Substitutions in a minibinder against inosine triphosphate pyrophosphatase

The target is inosine triphosphate pyrophosphatase.

Target sequence: MSRPAITFVTGNAKKLKEFQAIIGDDSIKNQSVDLEEIQGSIKDISIKKVTAAAAQIKGPVLVEDTCLVFSALSKPGIELPGPYIKWFVDSVGVENLPKLLAGFEDKSAQTVCTFAFTEGPGEEIKLFQGITEGKIVEPRYNGDEVFGFDPIFEPIGFDQTFGEMDKSLKNTISHRFRALEKVKEFLKTRK

Starting binder sequence: SDLEEALSLLAKTLEKFLEPLAKAKKKKDDDDDDDDDIGDSIKHNREVIEFILEIMVKVYKKANQ

Backbone model:
Amino acid sequence: MSRPAITFVTGNAKKLKEFQAIIGDDSIKNQSVDLEEIQGSIKDISIKKVTAAAAQIKGPVLVEDTCLVFSALSKPGIELPGPYIKWFVDSVGVENLPKLLAGFEDKSAQTVCTFAFTEGPGEEIKLFQGITEGKIVEPRYNGDEVFGFDPIFEPIGFDQTFGEMDKSLKNTISHRFRALEKVKEFLKTRK
Amino acid sequence: SDLEEALSLLAKTLEKFLEPLAKAKKKKDDDDDDDDDIGDSIKHNREVIEFILEIMVKVYKKANQ
Repeated sequence: MSRPAITFVTGNAKKLKEFQAIIGDDSIKNQSVDLEEIQGSIKDISIKKVTAAAAQIKGPVLVEDTCLVFSALSKPGIELPGPYIKWFVDSVGVENLPKLLAGFEDKSAQTVCTFAFTEGPGEEIKLFQGITEGKIVEPRYNGDEVFGFDPIFEPIGFDQTFGEMDKSLKNTISHRFRALEKVKEFLKTRK
Repeated sequence: SDLEEALSLLAKTLEKFLEPLAKAKKKKDDDDDDDDDIGDSIKHNREVIEFILEIMVKVYKKANQ
């Protein structure tokens, strides 16, 4: 008997589009579910989010959380914007996020993608994390399409922001790509 | 100035953290022993608020040099 299909639980259309481009597995379903906002470490948030999603879907689920970490706005145990990047974007706008660093010379940043997977309620939870190093720059775009903080993040080794990059290039070096490569490897051994 | 604008923007981010703290306070009044996670969330949220305020103090000091 085949295992039930995995559901990627997200209501974010751009996140789903990137997921589909990278994962290459048409058997994975998508569903949006109302999940309570959770505060804490990215690990705590990821675990609670996948647990809540599993309780509603009652089957194998995958969830994703994104962090943007400004090195200058971080200390042990607290990284900002960190898991609260959506709140920061909502409160000040992506155009103004670099201005939070005006008092600091260190513009270095990390993008962090964390996937959490479980087979169902009460089952083991697995975490898969991908990180891309870079820096915060004034917003730069290529076209009108905007995805989160992409216009202000320039990865190490490139002279383009994620907002300027061709999507096929971004999807070979991004935090989401690196996390999903680990997910893909896990799925190959999943029985 | 750029530093004064940074202070204003940091203050806006603070408002977002105050809303969840007030909401978590209401849940704690339910007197439910199952809410250990609520207590940890309140503590973490307060630590984030304190850290944002610490950052604002650093920026403020630079703006007045």

Every structure and binding effect described here is predicted by computation rather than measured.

Round 1. Problem: Would the binder's A6S variant outcompete the incumbent, initially the starting design, for the target? Solution: Plausibly not; they are predicted to be evenly matched. In the binder's first helix, A6 only grazes the target's K99, L100 and A102. Serine adds a hydrogen bond to the K99 backbone, which may merely replace one with water. The incumbent stays.

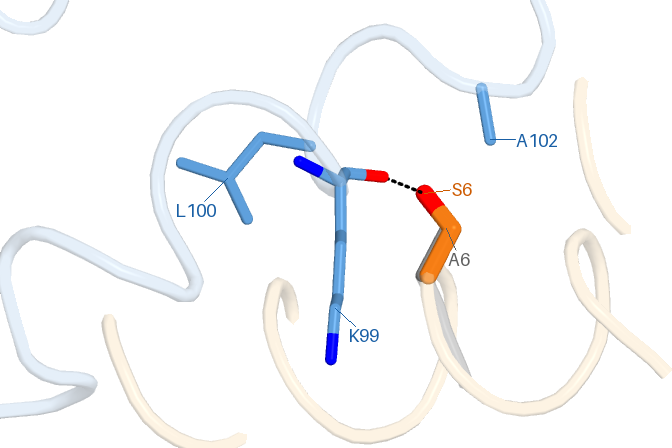
A6S beside the target's K99, L100 and A102, with the old side chain gray, the new one orange and target residues blue. Only one of the repeated predictions is pictured each time, with dashes for its possible hydrogen bonds; the text goes by what most predictions agree on, which may be fewer bonds.

Round 2. Problem: Does I55W confer improved recognition of the target? Solution: No, predicted recognition worsens greatly. From the binder's second helix, I55 rests against the target's L73 and F104. Tryptophan keeps both, reaches A72 and hydrogen-bonds to the L100 backbone, but the binder's N45 loses the target's Q39. The large ring may disturb how the helix sits, so it is discarded.

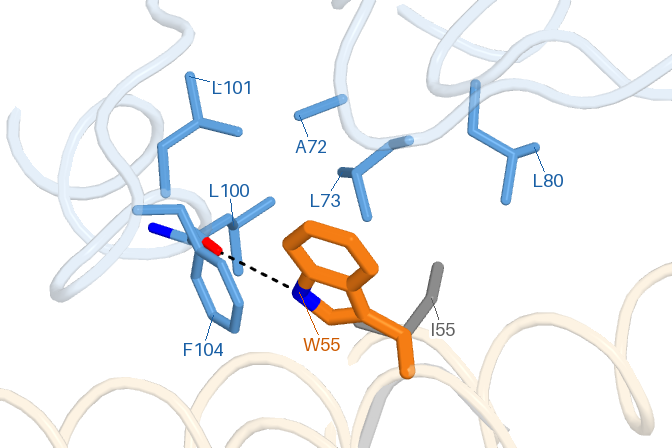
I55W among the target's A72, L73, L100 and F104.

Round 3. Problem: Does the L9S/T13L variant bind the target more tightly than the incumbent? Solution: No; predicted binding is weaker, and the pair is dropped. In the first helix, L9 covers the target's V92, N96 and K99, whereas serine reaches only V92. Position 13 meets the target's F88 either way, and the binder's I52 loses the target's L80. Reduced nonpolar coverage is a likely cause, though neither substitution is tested alone.

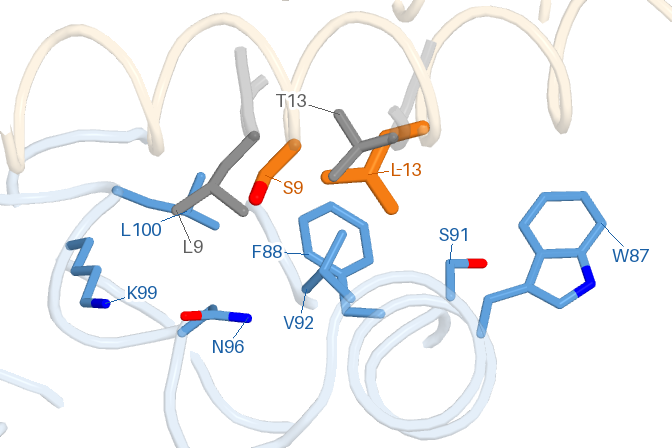
L9S/T13L facing the target's F88, V92, N96 and K99.

Round 4. Problem: Would K27F/F51I outcompete the incumbent? Solution: No, it is predicted to lose heavily, and is not kept. K27, in the first helix, has no stable target contact, while F51, in the second, lies across the target's L73, S74, K75, I78 and L80. The variant cannot be placed reliably on the target, so its contacts are unknown. Losing the broad ring is a reasonable suspect, but K27F may contribute.

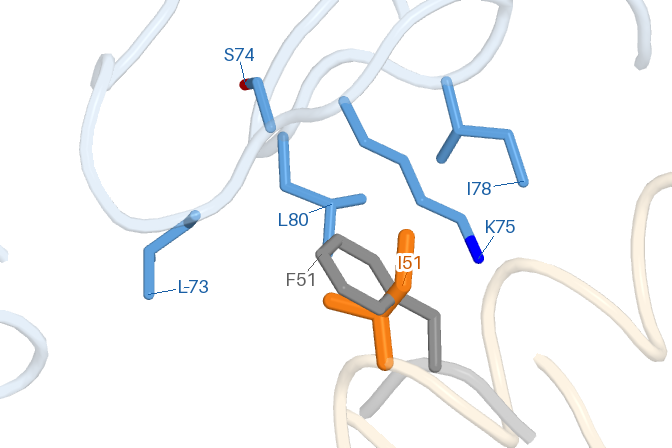
F51I with the target's L73, S74, K75, I78 and L80.

Round 5. Problem: Does I52V/I55A improve recognition? Solution: No, computed recognition is much poorer, and the incumbent stands. In the second helix, I52 meets the target's L80, and I55 its L73 and F104. Both shorter replacements scarcely reach these partners, and the binder's F17 loses the target's W87 and F88. New contacts from the first helix apparently cannot compensate for this looser hydrophobic packing.

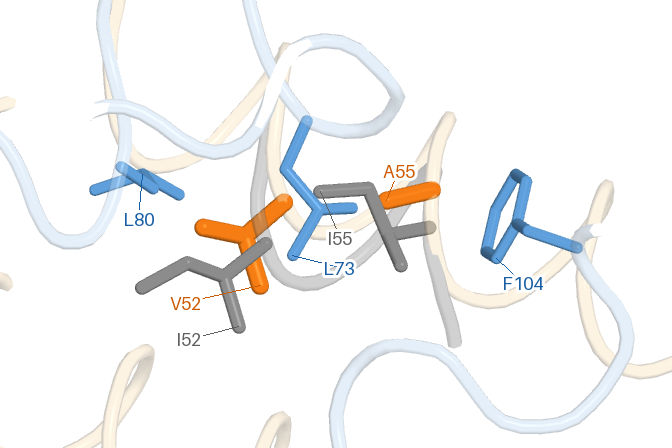
I52V/I55A opposite the target's L73, L80 and F104.

Round 6. Problem: Does the K16E variant bind more tightly? Solution: No; predicted binding is far weaker, so it is rejected. K16, in the first helix, lies against the target's W87 and S91. Glutamate retains W87 and hydrogen-bonds to it, but gives up S91, while the binder's N45 loses the target's Q39. A negative charge may be unwelcome beside this aromatic ring and the target's nearby D90.

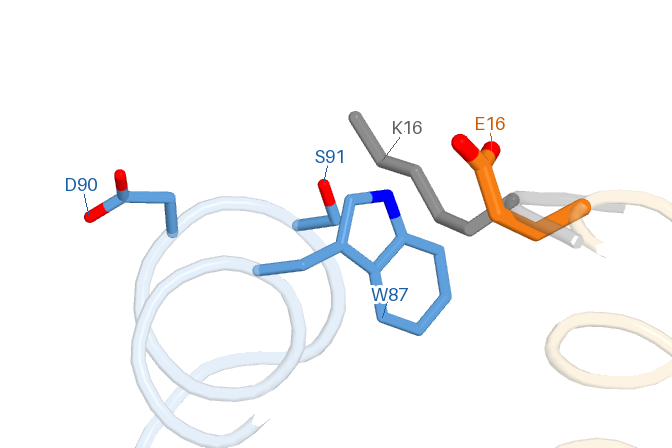
K16E near the target's W87, D90 and S91.

Round 7. Problem: Would L9F outcompete the incumbent? Solution: No, it is expected to lose by a wide margin, and leucine stays. Phenylalanine touches the same target residues, V92, N96 and K99, and the binder's K12 gains a hydrogen bond to the target's S91 backbone. These contacts do not explain the loss; perhaps a rigid ring fits less comfortably than leucine.

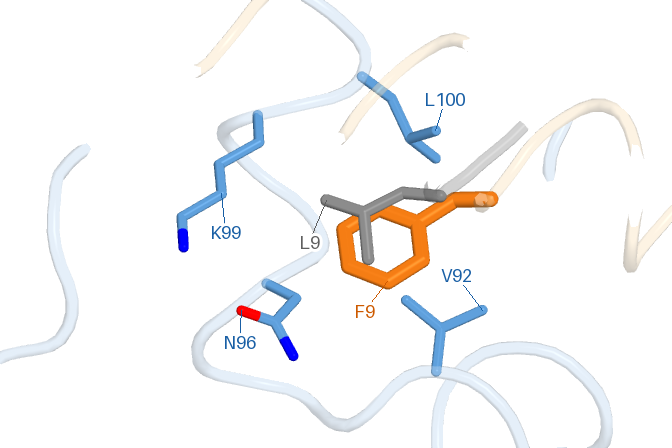
L9F against the target's V92, N96 and K99.

Round 8. Problem: Does V48F improve recognition? Solution: No, modelled recognition deteriorates sharply, and the substitution is dropped. V48, in the second helix, brushes the target's I78, L80 and Y84. Phenylalanine presses on these and E79, but the binder's F17 loses the target's W87 and F88, and its N45 loses Q39. The added bulk may wedge neighbouring parts of the interface apart.

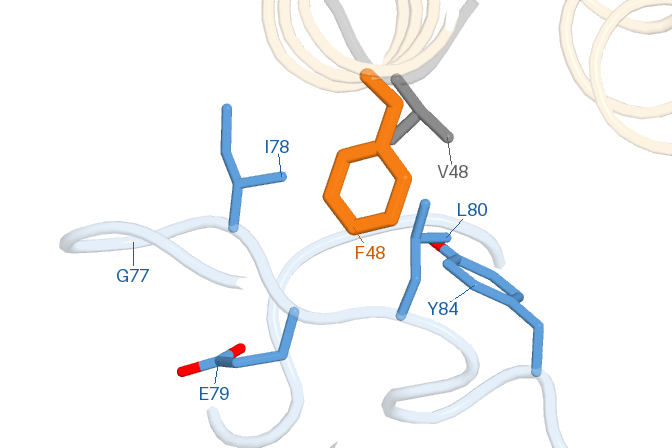
V48F beside the target's I78, E79, L80 and Y84.

Round 9. Problem: Does the S41Q variant bind more tightly? Solution: No; predicted binding is weaker, and the incumbent stays. At this second-helix position, serine and glutamine alike only skim the target's Q39. Elsewhere, the binder's K16 gains a salt bridge to the target's E37, but F17 loses the target's W87 and F88, and N45 loses Q39. That rearrangement may cost more than it returns.

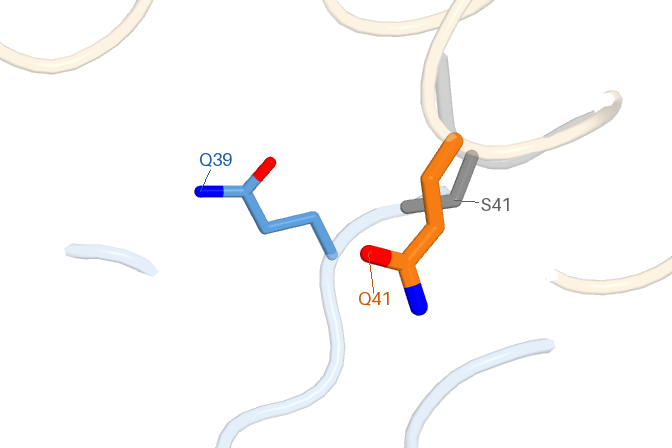
S41Q next to the target's Q39.

Round 10. Problem: Would P20Q outcompete the incumbent? Solution: Yes, the prediction is that it would. P20, in the first helix, makes only glancing contact with the target's Q39 and W87, whereas glutamine settles against W87. The longer side chain probably covers the ring better, and removing proline may also steady the helix by restoring a backbone hydrogen-bond donor. The P20Q variant becomes the incumbent.

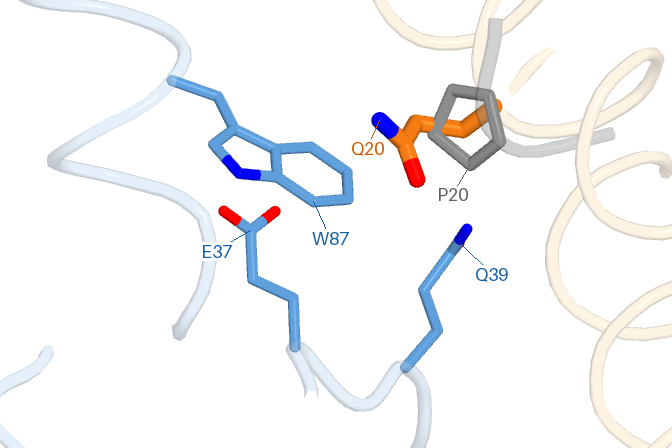
P20Q near the target's E37, Q39 and W87.

Round 11. Problem: Does E5D/I52N improve recognition? Solution: No, predicted recognition worsens, and neither is retained. E5, in the first helix, forms a salt bridge with the target's K99, which the shorter aspartate hardly reaches. Polar N52 loses the hold that I52 has on the target's hydrophobic L80. A salt bridge from the binder's D37 to the target's K48 also disappears. Either substitution could be responsible.

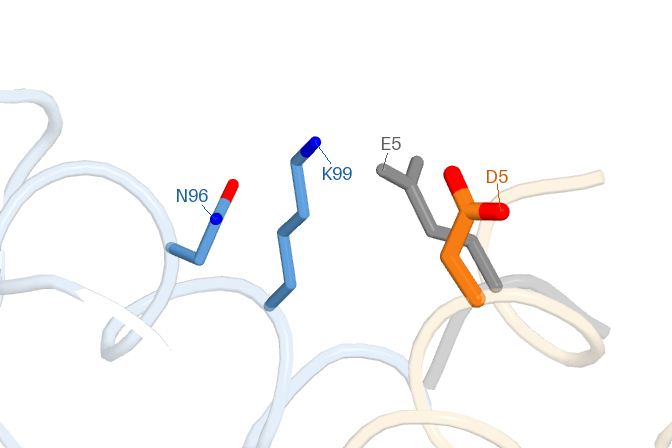
E5D beside the target's N96 and K99.

Round 12. Problem: Does the L10Y variant bind more tightly? Solution: No, computed binding is essentially unchanged, so the incumbent remains. L10, in the first helix, contacts the target's L100. Tyrosine keeps that contact, adds the target's L73 and hydrogen-bonds to the L100 backbone. There seems to be room for a ring, although burying its hydroxyl may offset the gain.

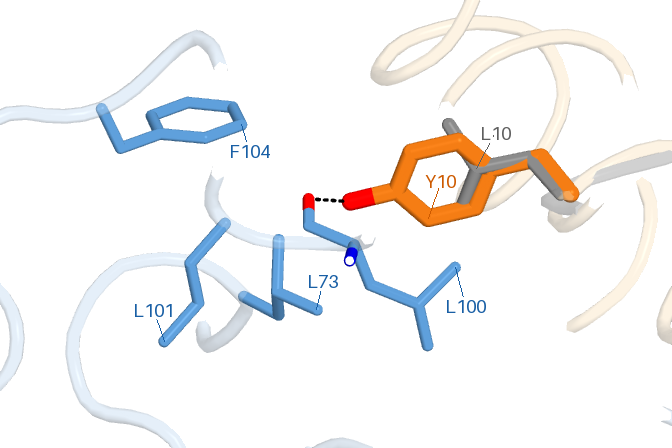
L10Y with the target's L73 and L100.

Round 13. Problem: Would L10M/F51H outcompete the incumbent? Solution: Plausibly not; the predictions are about level, and the pair is not adopted. Methionine preserves leucine's contact with the target's L100. Histidine keeps the target's K75, I78 and L80, loses S74, and trades packing against L73 for a hydrogen bond to its backbone. A flat, more polar ring appears able to do much of phenylalanine's job, at least alongside L10M.

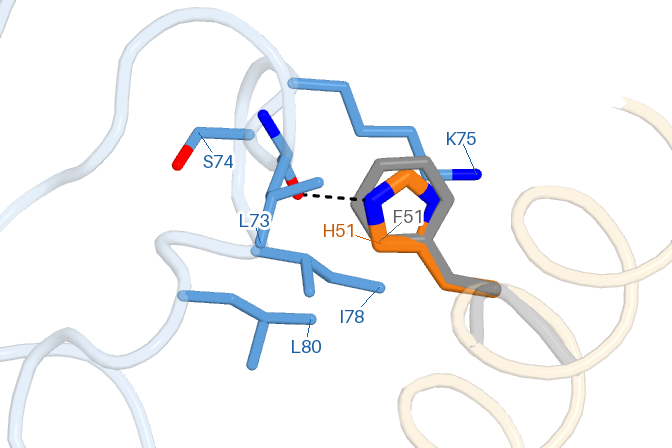
F51H across the target's L73, K75, I78 and L80.

Round 14. Problem: Does E5D/E54L improve recognition? Solution: No, recognition is predicted to worsen, leaving the incumbent in place. This time D5 maintains the salt bridge to the target's K99. E54, in the second helix, pairs with the target's K75, but leucine finds no lasting partner. The lost charge pair is the likelier explanation, although E54L is not isolated.

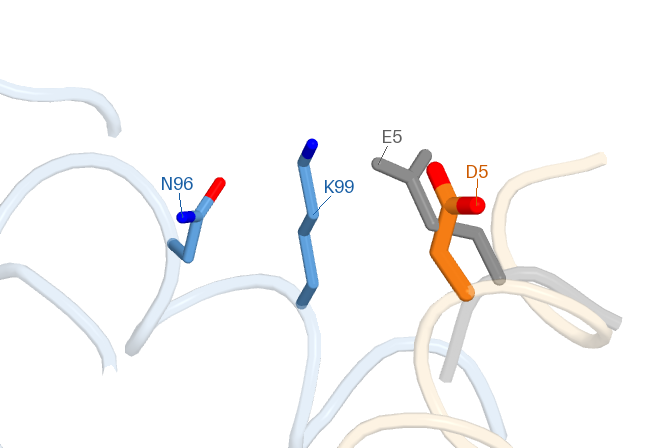
E5D with the target's N96 and K99.

Round 15. Problem: Does the K16V/S41Q variant bind more tightly? Solution: Yes, it is predicted to bind more tightly. Valine keeps lysine's contact with the target's W87, offering a compact, uncharged surface. Where S41 only skims the target's Q39, Q41 now hydrogen-bonds to its backbone. S41Q alone loses in round 9, before P20Q, so its effect may depend on context, or valine may supply the gain. Both are carried forward in the new incumbent.

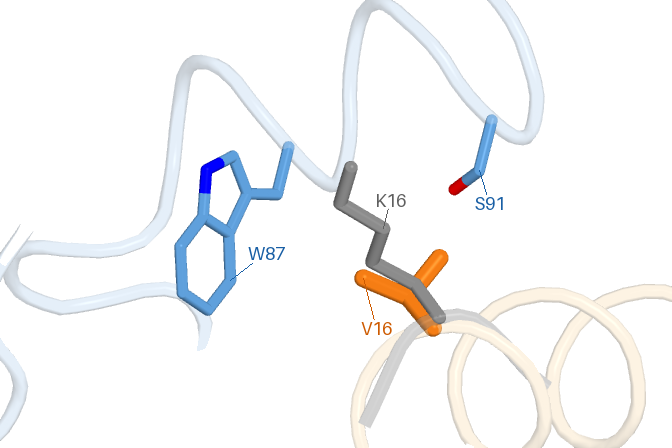
K16V beside the target's W87 and S91.

Round 16. Problem: Would D2P/A6E outcompete the incumbent? Solution: Plausibly not; they look evenly matched in the model, and the incumbent stays. At the start of the first helix, position 2 remains marginal to the target's A102. Unlike alanine, E6 lies firmly against the target's L100 and A102 and hydrogen-bonds to the G103 backbone. The cost of shedding water from a carboxylate may cancel the benefit.

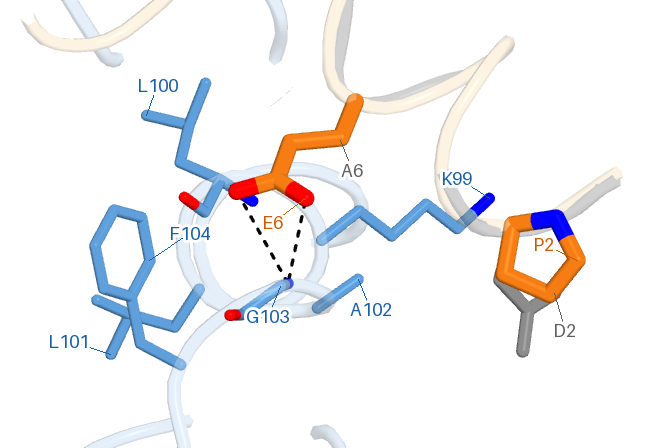
D2P/A6E near the target's L100, A102 and G103.

Round 17. Problem: Does L3M/E47Y improve recognition? Solution: No; predicted recognition is about the same, so neither is kept. In the first helix, M3 adds the target's G103 to leucine's contact with A102. In the second, E47 grazes the target's I78, whereas tyrosine spreads over K75, G77 and I78 and hydrogen-bonds to the P76 backbone. The binder's K58 replaces V59 against the target's F104. These extra loop contacts may be too exposed to matter.

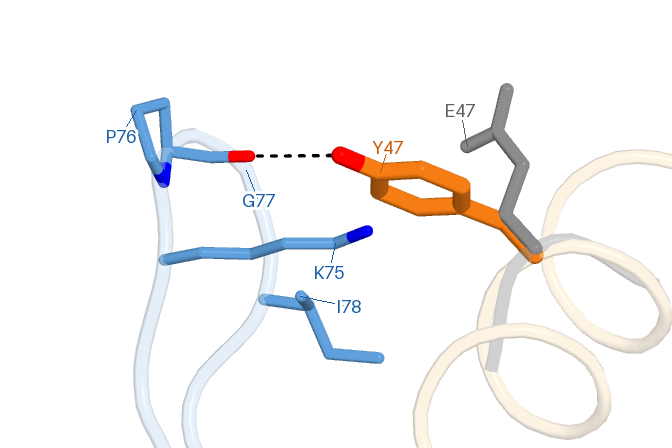
E47Y along the target's K75, P76, G77 and I78.

The best design overall is K16V/P20Q/S41Q, which has a confidently modelled interface and is predicted to bind better than the starting design.

Final binder sequence: SDLEEALSLLAKTLEVFLEQLAKAKKKKDDDDDDDDDIGDQIKHNREVIEFILEIMVKVYKKANQ

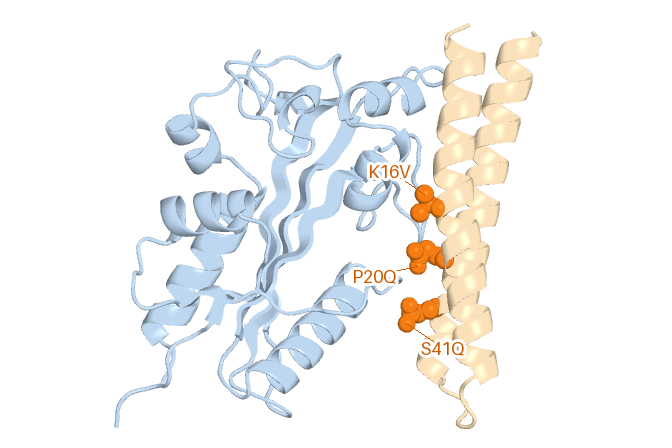
The whole final complex, with the target pale blue, the binder pale orange and side chains that differ from the start as orange spheres.

The predictions favor closely fitted side chains on both binder helices. On the first, they favor leucine at 9 against the target's V92, N96 and K99, with T13 and F17 retained against its F88. The target's W87 is best served here by F17 together with uncharged V16 and Q20. Position 10 accepts leucine, methionine or tyrosine against the target's L100.

On the second helix, the predictions favor a small residue at 48, a flat ring at 51 over the target's loop from L73 to L80, and isoleucines at 52 and 55 against its L80, L73 and F104. Polar Q41, H44 and N45 meet the target's Q39, and H44 also hydrogen-bonds to its Y84. Glutamates at 5 and 54 appear worth keeping for the target's K99 and K75, though that evidence comes from paired substitutions.

The predictions disfavor bulky rings at binder positions 9, 48 and 55, glutamate at 16, proline at 20, and shrinking the hydrophobic pair at 52 and 55. Added contacts at 3, 6, 10 and 47 bring no clear predicted gain, so preserving the central fit appears to matter more than enlarging the interface.